Student: The surface our minibinder covers is a mostly helical face of a bacterial hemerythrin family protein, with hydrophobic side chains bordered by charged ones.

The target sequence is: MSDIFKWNDEYLIGIDEIDEQHKRLFSIAATFEQAKTDSQSIKALMEVFRYTREHFTLEEEFMKKVNYPGYYEHEQEHETFIDELNDLVADFDNSLEERDKLIALLAHWVVDHICNSDHLISSFVDTKT

The starting binder is: SSSSEEAKEILREFAEWFRDDDDESFFEALDALMDLMDEEMEADEGVDLSEALAALRRARARR

This is the structural model for those sequences.
């Protein structure tokens, strides 16, 4: 078991509903990494689909609400993730190679996106406009 | 085993449907399929992915 998807309070951006969804996404990604059967892998990926759309919707609505000037670039990152996720899942065969690709994608999206792109939203709100 | 091939087909169907940026029907089908899979795992019989795939295709065709 790797520590890639272990939640860390340093990932909190300070927006409660978004932070709770981030924690949920970490948990779902960990479940996929730990999946042992085809059925477990399928179910975990279906949860990724469900919570990705819900999370992006919430985050984009929040960015509009606060007039976040980086909205367009951030939305483009979301669309890039959706396209990459769909491409990998459409050809997924549960081999170690395909699992590693999905784990790397989820690590980039769940960890790096939160630490870099999502944190800019909270930084903007803190400077207060 | 047919389970691996059916797993691939299920994921392909969802990825295609998800790309349509779509609707309540997608999430309803997703939830129904997860419930079916959970029930079969609780019955300790293994999951019948043929039934799951058939259910997914019926839901997608109803749109």
């Amino acid at each position: 078991m790797s520590d890639i998807f272990k939640w860390n309070d340093e990932y909190l951006i300070g927006i409660d509903e978004i932070d709770e969804q981030h924690k949920r996404l970490f948990s779902i990604a960990a479940t996929f990494e730990q999946a042992k059967t085809d059925s477990q892998s399928i179910k975990a990926l279906m949860e990724v689909f469900r919570y990705t759309r819900e999370h992006f919707t919430l985050e984009e609505e929040f960015m509009k609400k606060v007039n976040y000037p980086g909205y367009y670039e951030h939305e483009q990152e979301h669309e890039t993730f959706i396209d990459e996720l769909n491409d990998l899942v459409a050809d997924f065969d549960n081999s170690l190679e395909e699992r590693d690709k999905l784990i790397a994608l989820l690590a980039h999206w769940v960890v790096d996106h939160i630490c870099n792109s999502d944190h800019l939203i909270s930084s903007f709100v803190d400077t207060k406009t | 085993s047919s389970s691996s091939e059916e797993a691939k087909e299920i994921l392909r169907e969802f990825a295609e449907w998800f790309r349509d940026d779509d609707d309540e029907s997608f999430f309803e089908a997703l939830d129904a399929l997860m419930d079916l899979m959970d029930e079969e795992m609780e019955a300790d019989e293994g999951v019948d992915l043929s039934e799951a795939l058939a259910a997914l295709r019926r839901a997608r065709a109803r749109r």

How do they meet?

Tutor: Binder helix 1 lays L11, F14 and F18 along target residues including I42, M46, F49 and V89, while helix 2 reaches target K43, M46 and R50. All structures and outcomes here are predictions, with no measured affinity behind them. Each step mutates the working design, the best so far, and is compared with it.

Student: What does F18N+L49R do?

Tutor: It ranks lower, so the starting design stays. Binder F18 rests against target F49, R53 and I82, and binder L49, in a loop, touches target I42. Polar replacements probably suit these largely hydrophobic contacts poorly, but the mutant cannot be placed reliably, so its contacts are unknown.

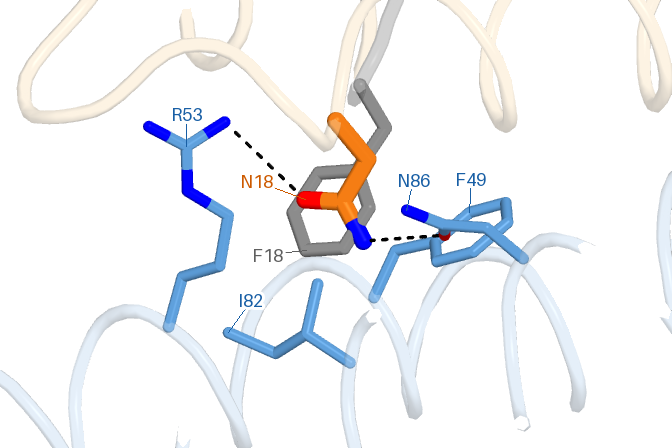
Binder mutation F18N is shown with the old side chain gray, the new one orange, and target F49, R53, I82 and N86 blue. These views use one predicted model apiece and draw its polar contacts as dashes; the text follows the consensus of the predictions, so the two can differ.

Student: And L11I+M34W?

Tutor: That pair is expected to hurt and is dropped. Binder L11 sits among target I42, L45, V89 and F92, while M34 on helix 2 meets target K43 and M46. No dependable pose emerges afterward. Isoleucine's branching near the backbone or tryptophan's bulk could spoil the fit.

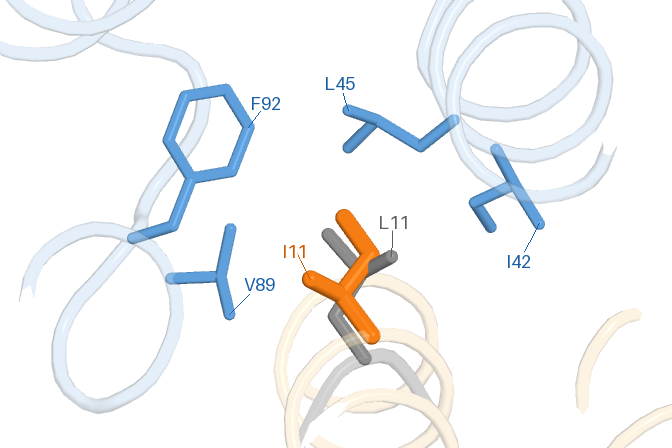
Binder mutation L11I appears with target I42, L45, V89 and F92.

Student: What about A7T+L30V?

Tutor: It ranks higher and becomes the working design. On helix 1, T7 keeps alanine's contacts with target D38 and I42 and adds a hydrogen bond to that aspartate. On helix 2, the shorter V30 retains target M46 but loses R50, and binder A15 loses target V89. The new hydroxyl may explain the gain, though neither mutation is tested alone.

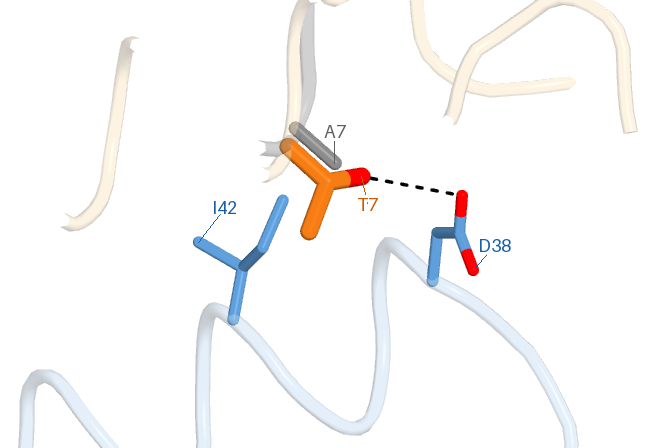
Binder mutation A7T appears beside target D38 and I42.

Student: How does F18Y+L33I fare?

Tutor: It ranks about level, so neither mutation is kept. Binder Y18 holds target F49 and I82 but loses R53, while I33 on helix 2 touches target M46 just as leucine does. Similar side chains making similar contacts may explain the tie.

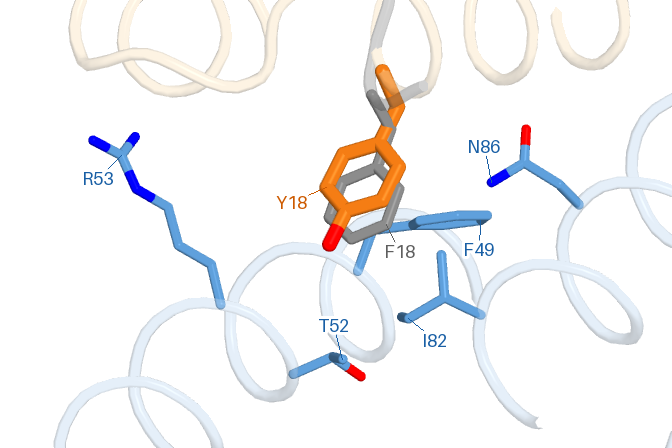
Binder mutation F18Y is drawn with target F49, T52, R53, I82 and N86.

Student: What happens with F26Y+F27Y?

Tutor: The design ranks lower and is set aside. On helix 2, F26 has no stable target contact, and Y26 only grazes target F49, R50 and R53. Binder Y27 keeps target R50 but gives up phenylalanine's contact with R53. The added hydroxyls seem to find no hydrogen bond to compensate.

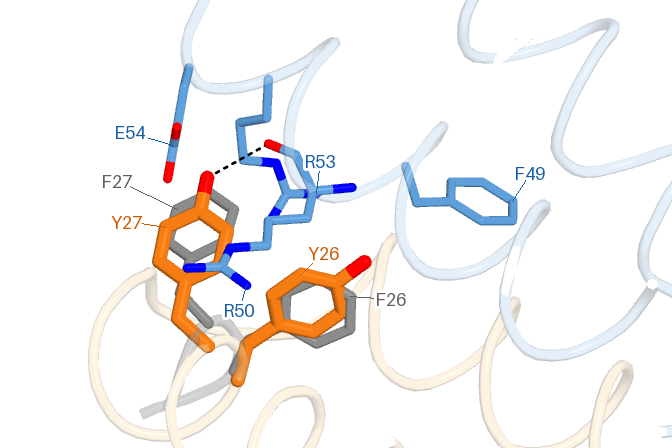
Binder mutations F26Y+F27Y appear with target F49, R50, R53 and E54.

Student: And E16K+R19L, on helix 1?

Tutor: These are expected to hurt, so both are discarded. Neither residue at binder position 16 steadily engages the target. L19 still touches target N86 but cannot form arginine's salt bridge with D87. That loss may outweigh gains elsewhere, including a bridge from binder D23 to target R53.

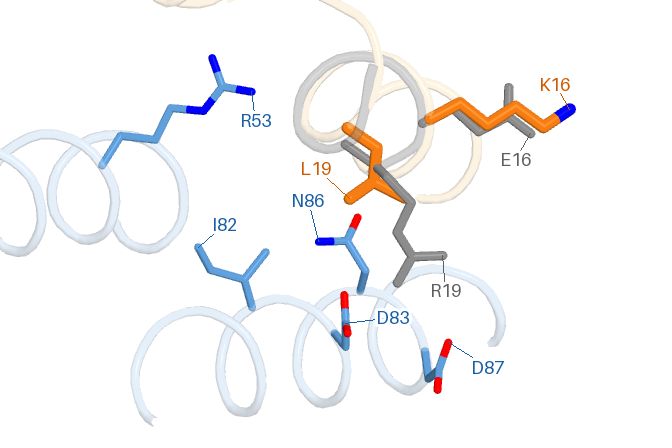
Binder mutations E16K+R19L appear with target R53, I82, D83, N86 and D87.

Student: Where does F27L+L49A land?

Tutor: Far lower, leaving the working design unchanged. Binder F27 lies against target R50 and R53, and binder L49 against target I42. Both replacements are smaller and plausibly remove useful packing, but the resulting pose is too uncertain to tell.

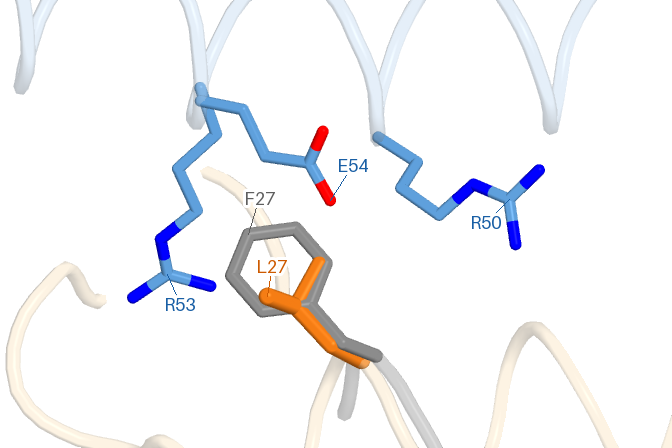
Binder mutation F27L is shown with target R50, R53 and E54.

Student: What about F14L+M37Y?

Tutor: It ranks lower and is not kept. Binder L14 touches target M46 and F49, as phenylalanine does. On helix 2, Y37 keeps methionine's contacts with target S39 and I42 and adds K43 and M46. Binder R19 loses target N86, but other contacts appear, so the contacts do not readily explain the drop.

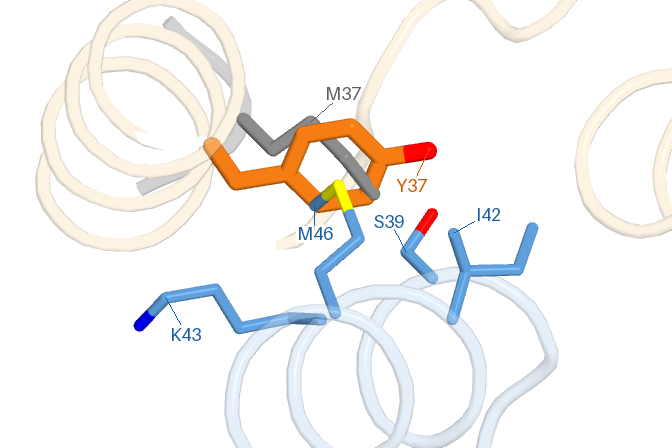
Binder mutation M37Y is drawn with target S39, I42, K43 and M46.

Student: And F18Y+A59L?

Tutor: This ranks far higher and becomes the working design. On helix 3, A59 has no steady target contact, whereas L59 reaches target M46 and R50. Binder Y18 keeps target F49, R53 and I82, and its backbone hydrogen-bonds to R53. The binder also shifts: its T7 leaves target D38 for F92, and its K8 leaves target D93 for D91 and F92.

Since F18Y brings no gain alongside L33I, leucine's added hydrophobic reach is a tempting explanation, but the two mutations may act together.

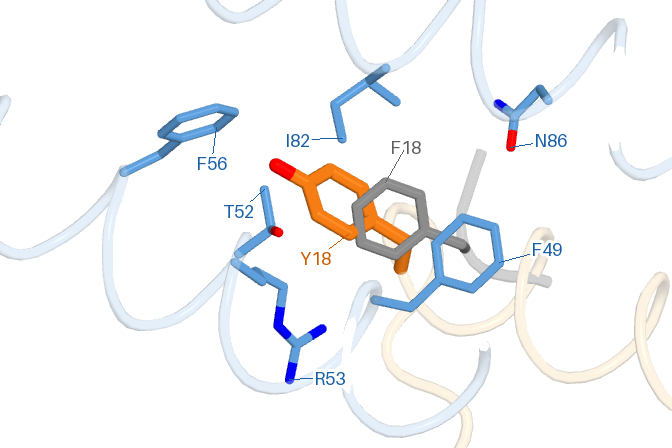
Binder mutation F18Y appears with target F49, T52, R53, F56, I82 and N86.

Student: What does E40N+L59R do?

Tutor: It is expected to hurt greatly and is dropped. E40 on binder helix 2 hydrogen-bonds to target T37 and S39 and to the target backbone at D38 and S39, while binder L59 covers target M46 and R50. Neither replacement keeps a stable contact, and the pose shifts, returning binder T7 to target D38. Either lost anchor could be responsible.

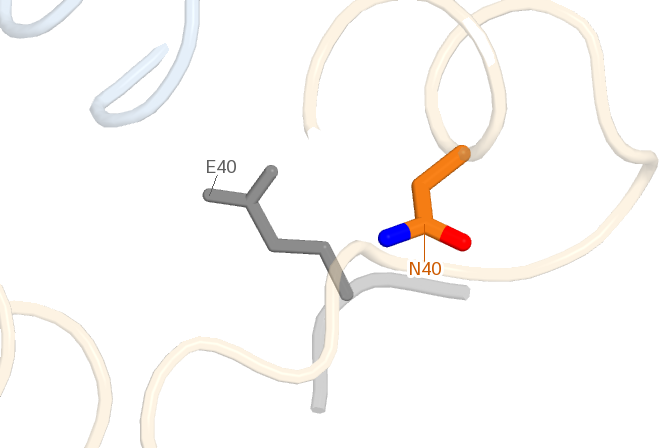
Binder mutation E40N is shown with the old binder overlaid on the new pose and no target residue near enough to draw.

Student: How about R19Q+F27D?

Tutor: That ranks far lower, so the working design stands. Binder R19 now forms salt bridges with target E79 and D83, whereas neutral Q19 just touches target N86. Binder F27 has no steady contact in the working pose, while D27 engages target R50 and pairs with R53 as the binder shifts. The new salt bridge apparently cannot make up for the lost bridges and altered pose.

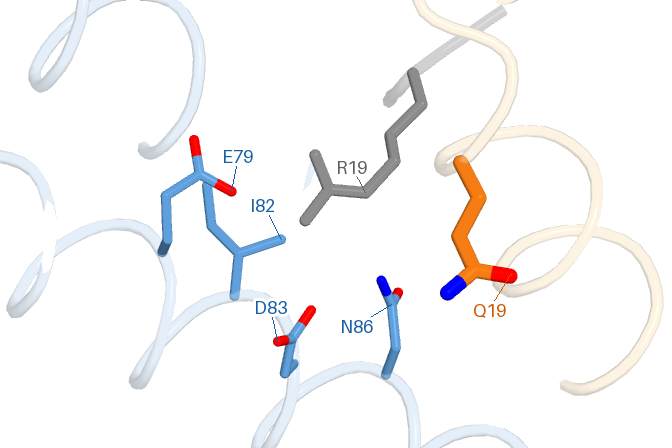
Binder mutation R19Q appears with target E79, I82, D83 and N86.

Student: And S4K+D23S?

Tutor: The pair ranks far lower and is discarded. Binder S4, near the start of helix 1, brushes target D93, and K4 only skims target D38, D93, N94 and S95. Binder D23 has no steady contact, and S23 grazes target R53. These faint contacts explain little. The accompanying shift may matter more, separating binder T7 from target F92 and binder F14 from target I42.

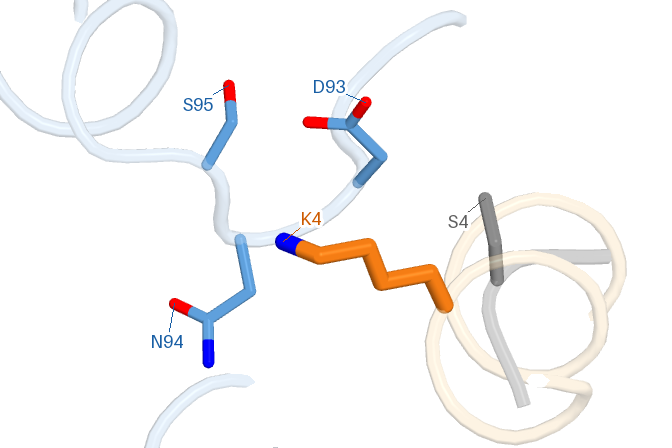
Binder mutation S4K is drawn with target D93, N94 and S95.

Student: What about S4K+M41K?

Tutor: It too ranks far lower and is not kept. Binder K4 turns serine's light touch on target D93 into a hydrogen bond to that residue's backbone. On helix 2, K41 brushes target Q40, where methionine has no steady contact. The binder again shifts and loses those F92 and I42 contacts. S4K is the common suspect, though it never appears alone.

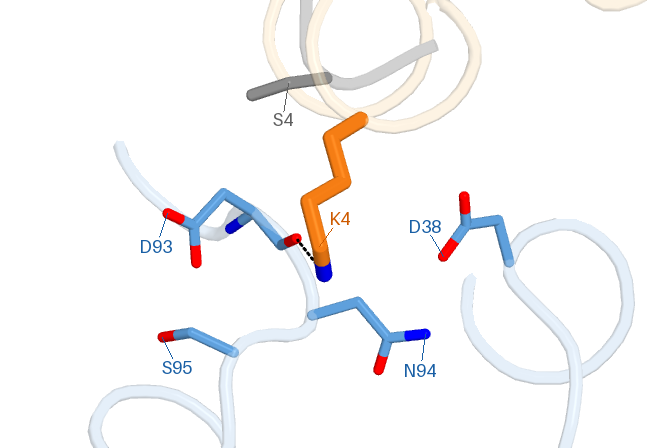
Binder mutation S4K appears with target D38, D93, N94 and S95.

Student: How does F14V+D21M compare?

Tutor: These mutations are expected to hurt badly, and neither is carried forward. Binder F14 covers target I42 and M46, but the smaller V14 meets target F49 instead, in a shifted pose. Binder loop residue D21 forms a salt bridge with target R53, whereas M21 offers only a hydrogen bond from its backbone. Binder W17 also loses target R50 and R53. Both lost bulk and lost charge may contribute.

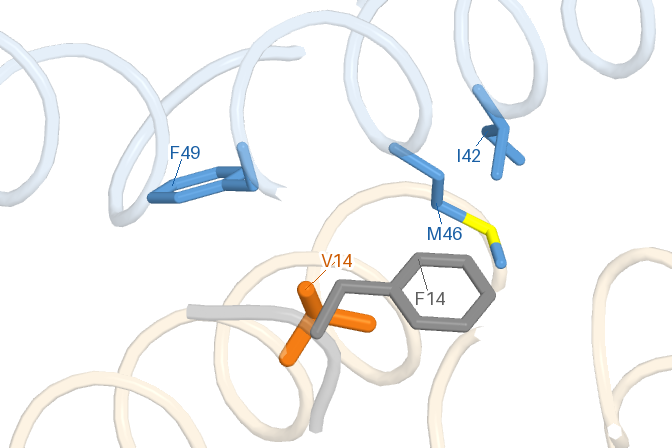
Binder mutation F14V is shown with target I42, M46 and F49.

Student: And A15I+D23S?

Tutor: It ranks lower, so the working design holds. On helix 1, I15 keeps alanine's contact with target F49 and adds V89 and A90, while binder position 23 stays unengaged. However, binder R19 loses its bridges to target E79 and D83, and binder L59 loses target M46. Extra bulk at position 15 may disturb those interactions.

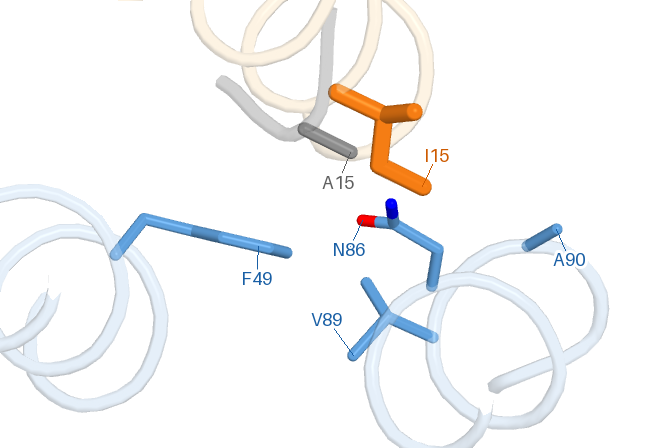
Binder mutation A15I appears with target F49, N86, V89 and A90.

Student: What happens with E6L+M34S?

Tutor: The design ranks far lower and is set aside. Position 6 on helix 1 has no steady target contact either way. Nor does binder M34 in the working pose, and S34 merely grazes target K43 and M46. The binder shifts, its T7 and K8 losing target F92 and its F14 losing target I42. Direct contacts do not explain this, though serine's weak helix preference might.

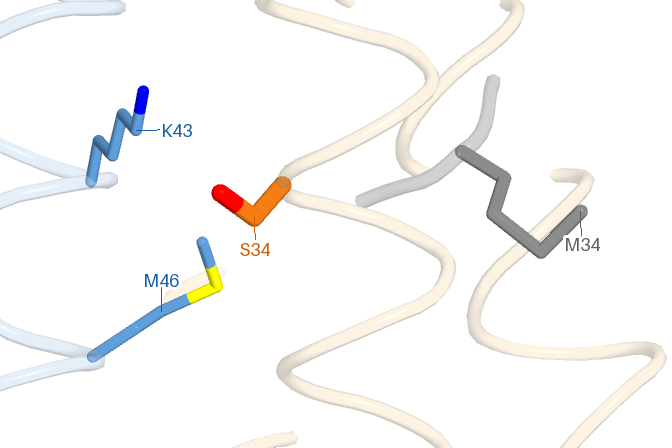
Binder mutation M34S is shown with target K43 and M46, the old binder overlaid on the new pose.

Student: Which design comes out best overall?

Tutor: The one carrying A7T+F18Y+L30V+A59L. It ranks far higher than the start, and its interface is predicted with confidence.

Its sequence is: SSSSEETKEILREFAEWYRDDDDESFFEAVDALMDLMDEEMEADEGVDLSEALAALRRLRARR

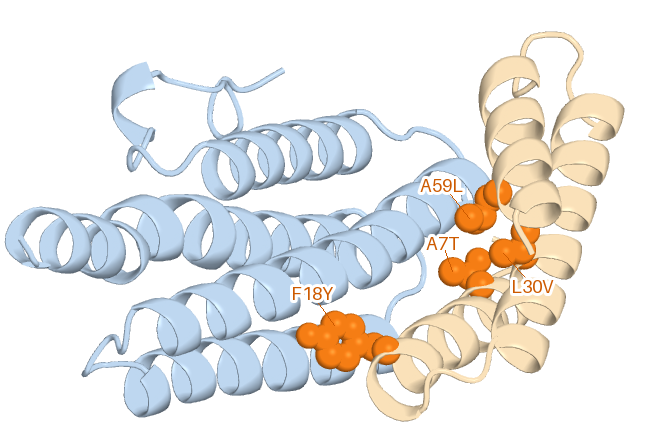
The whole final complex shows the target in pale blue and the binder in pale orange, with side chains that differ from the start as orange spheres.

Student: So what does this target want from a binder?

Tutor: The predictions favor a hydrophobic center, although paired mutations leave individual contributions uncertain. Binder L11 fits among target I42, L45, V89 and F92, with binder T7 and K8 also against F92. Aromatic rings suit binder position 14, over target I42 and M46, and position 18, against target F49, R53 and I82. A small residue seems preferable at 15, and leucine at 59 brings helix 3 onto target M46 and R50.

Around that center, they favor matched polar partners: binder R19 with target E79 and D83, binder D21 with target R53, and binder E40 with target T37 and S39. They argue against shrinking the hydrophobic anchors or making them polar, neutralizing those rim charges, and probably placing lysine at binder position 4. Added contacts are not expected to help when they cost the binder this arrangement.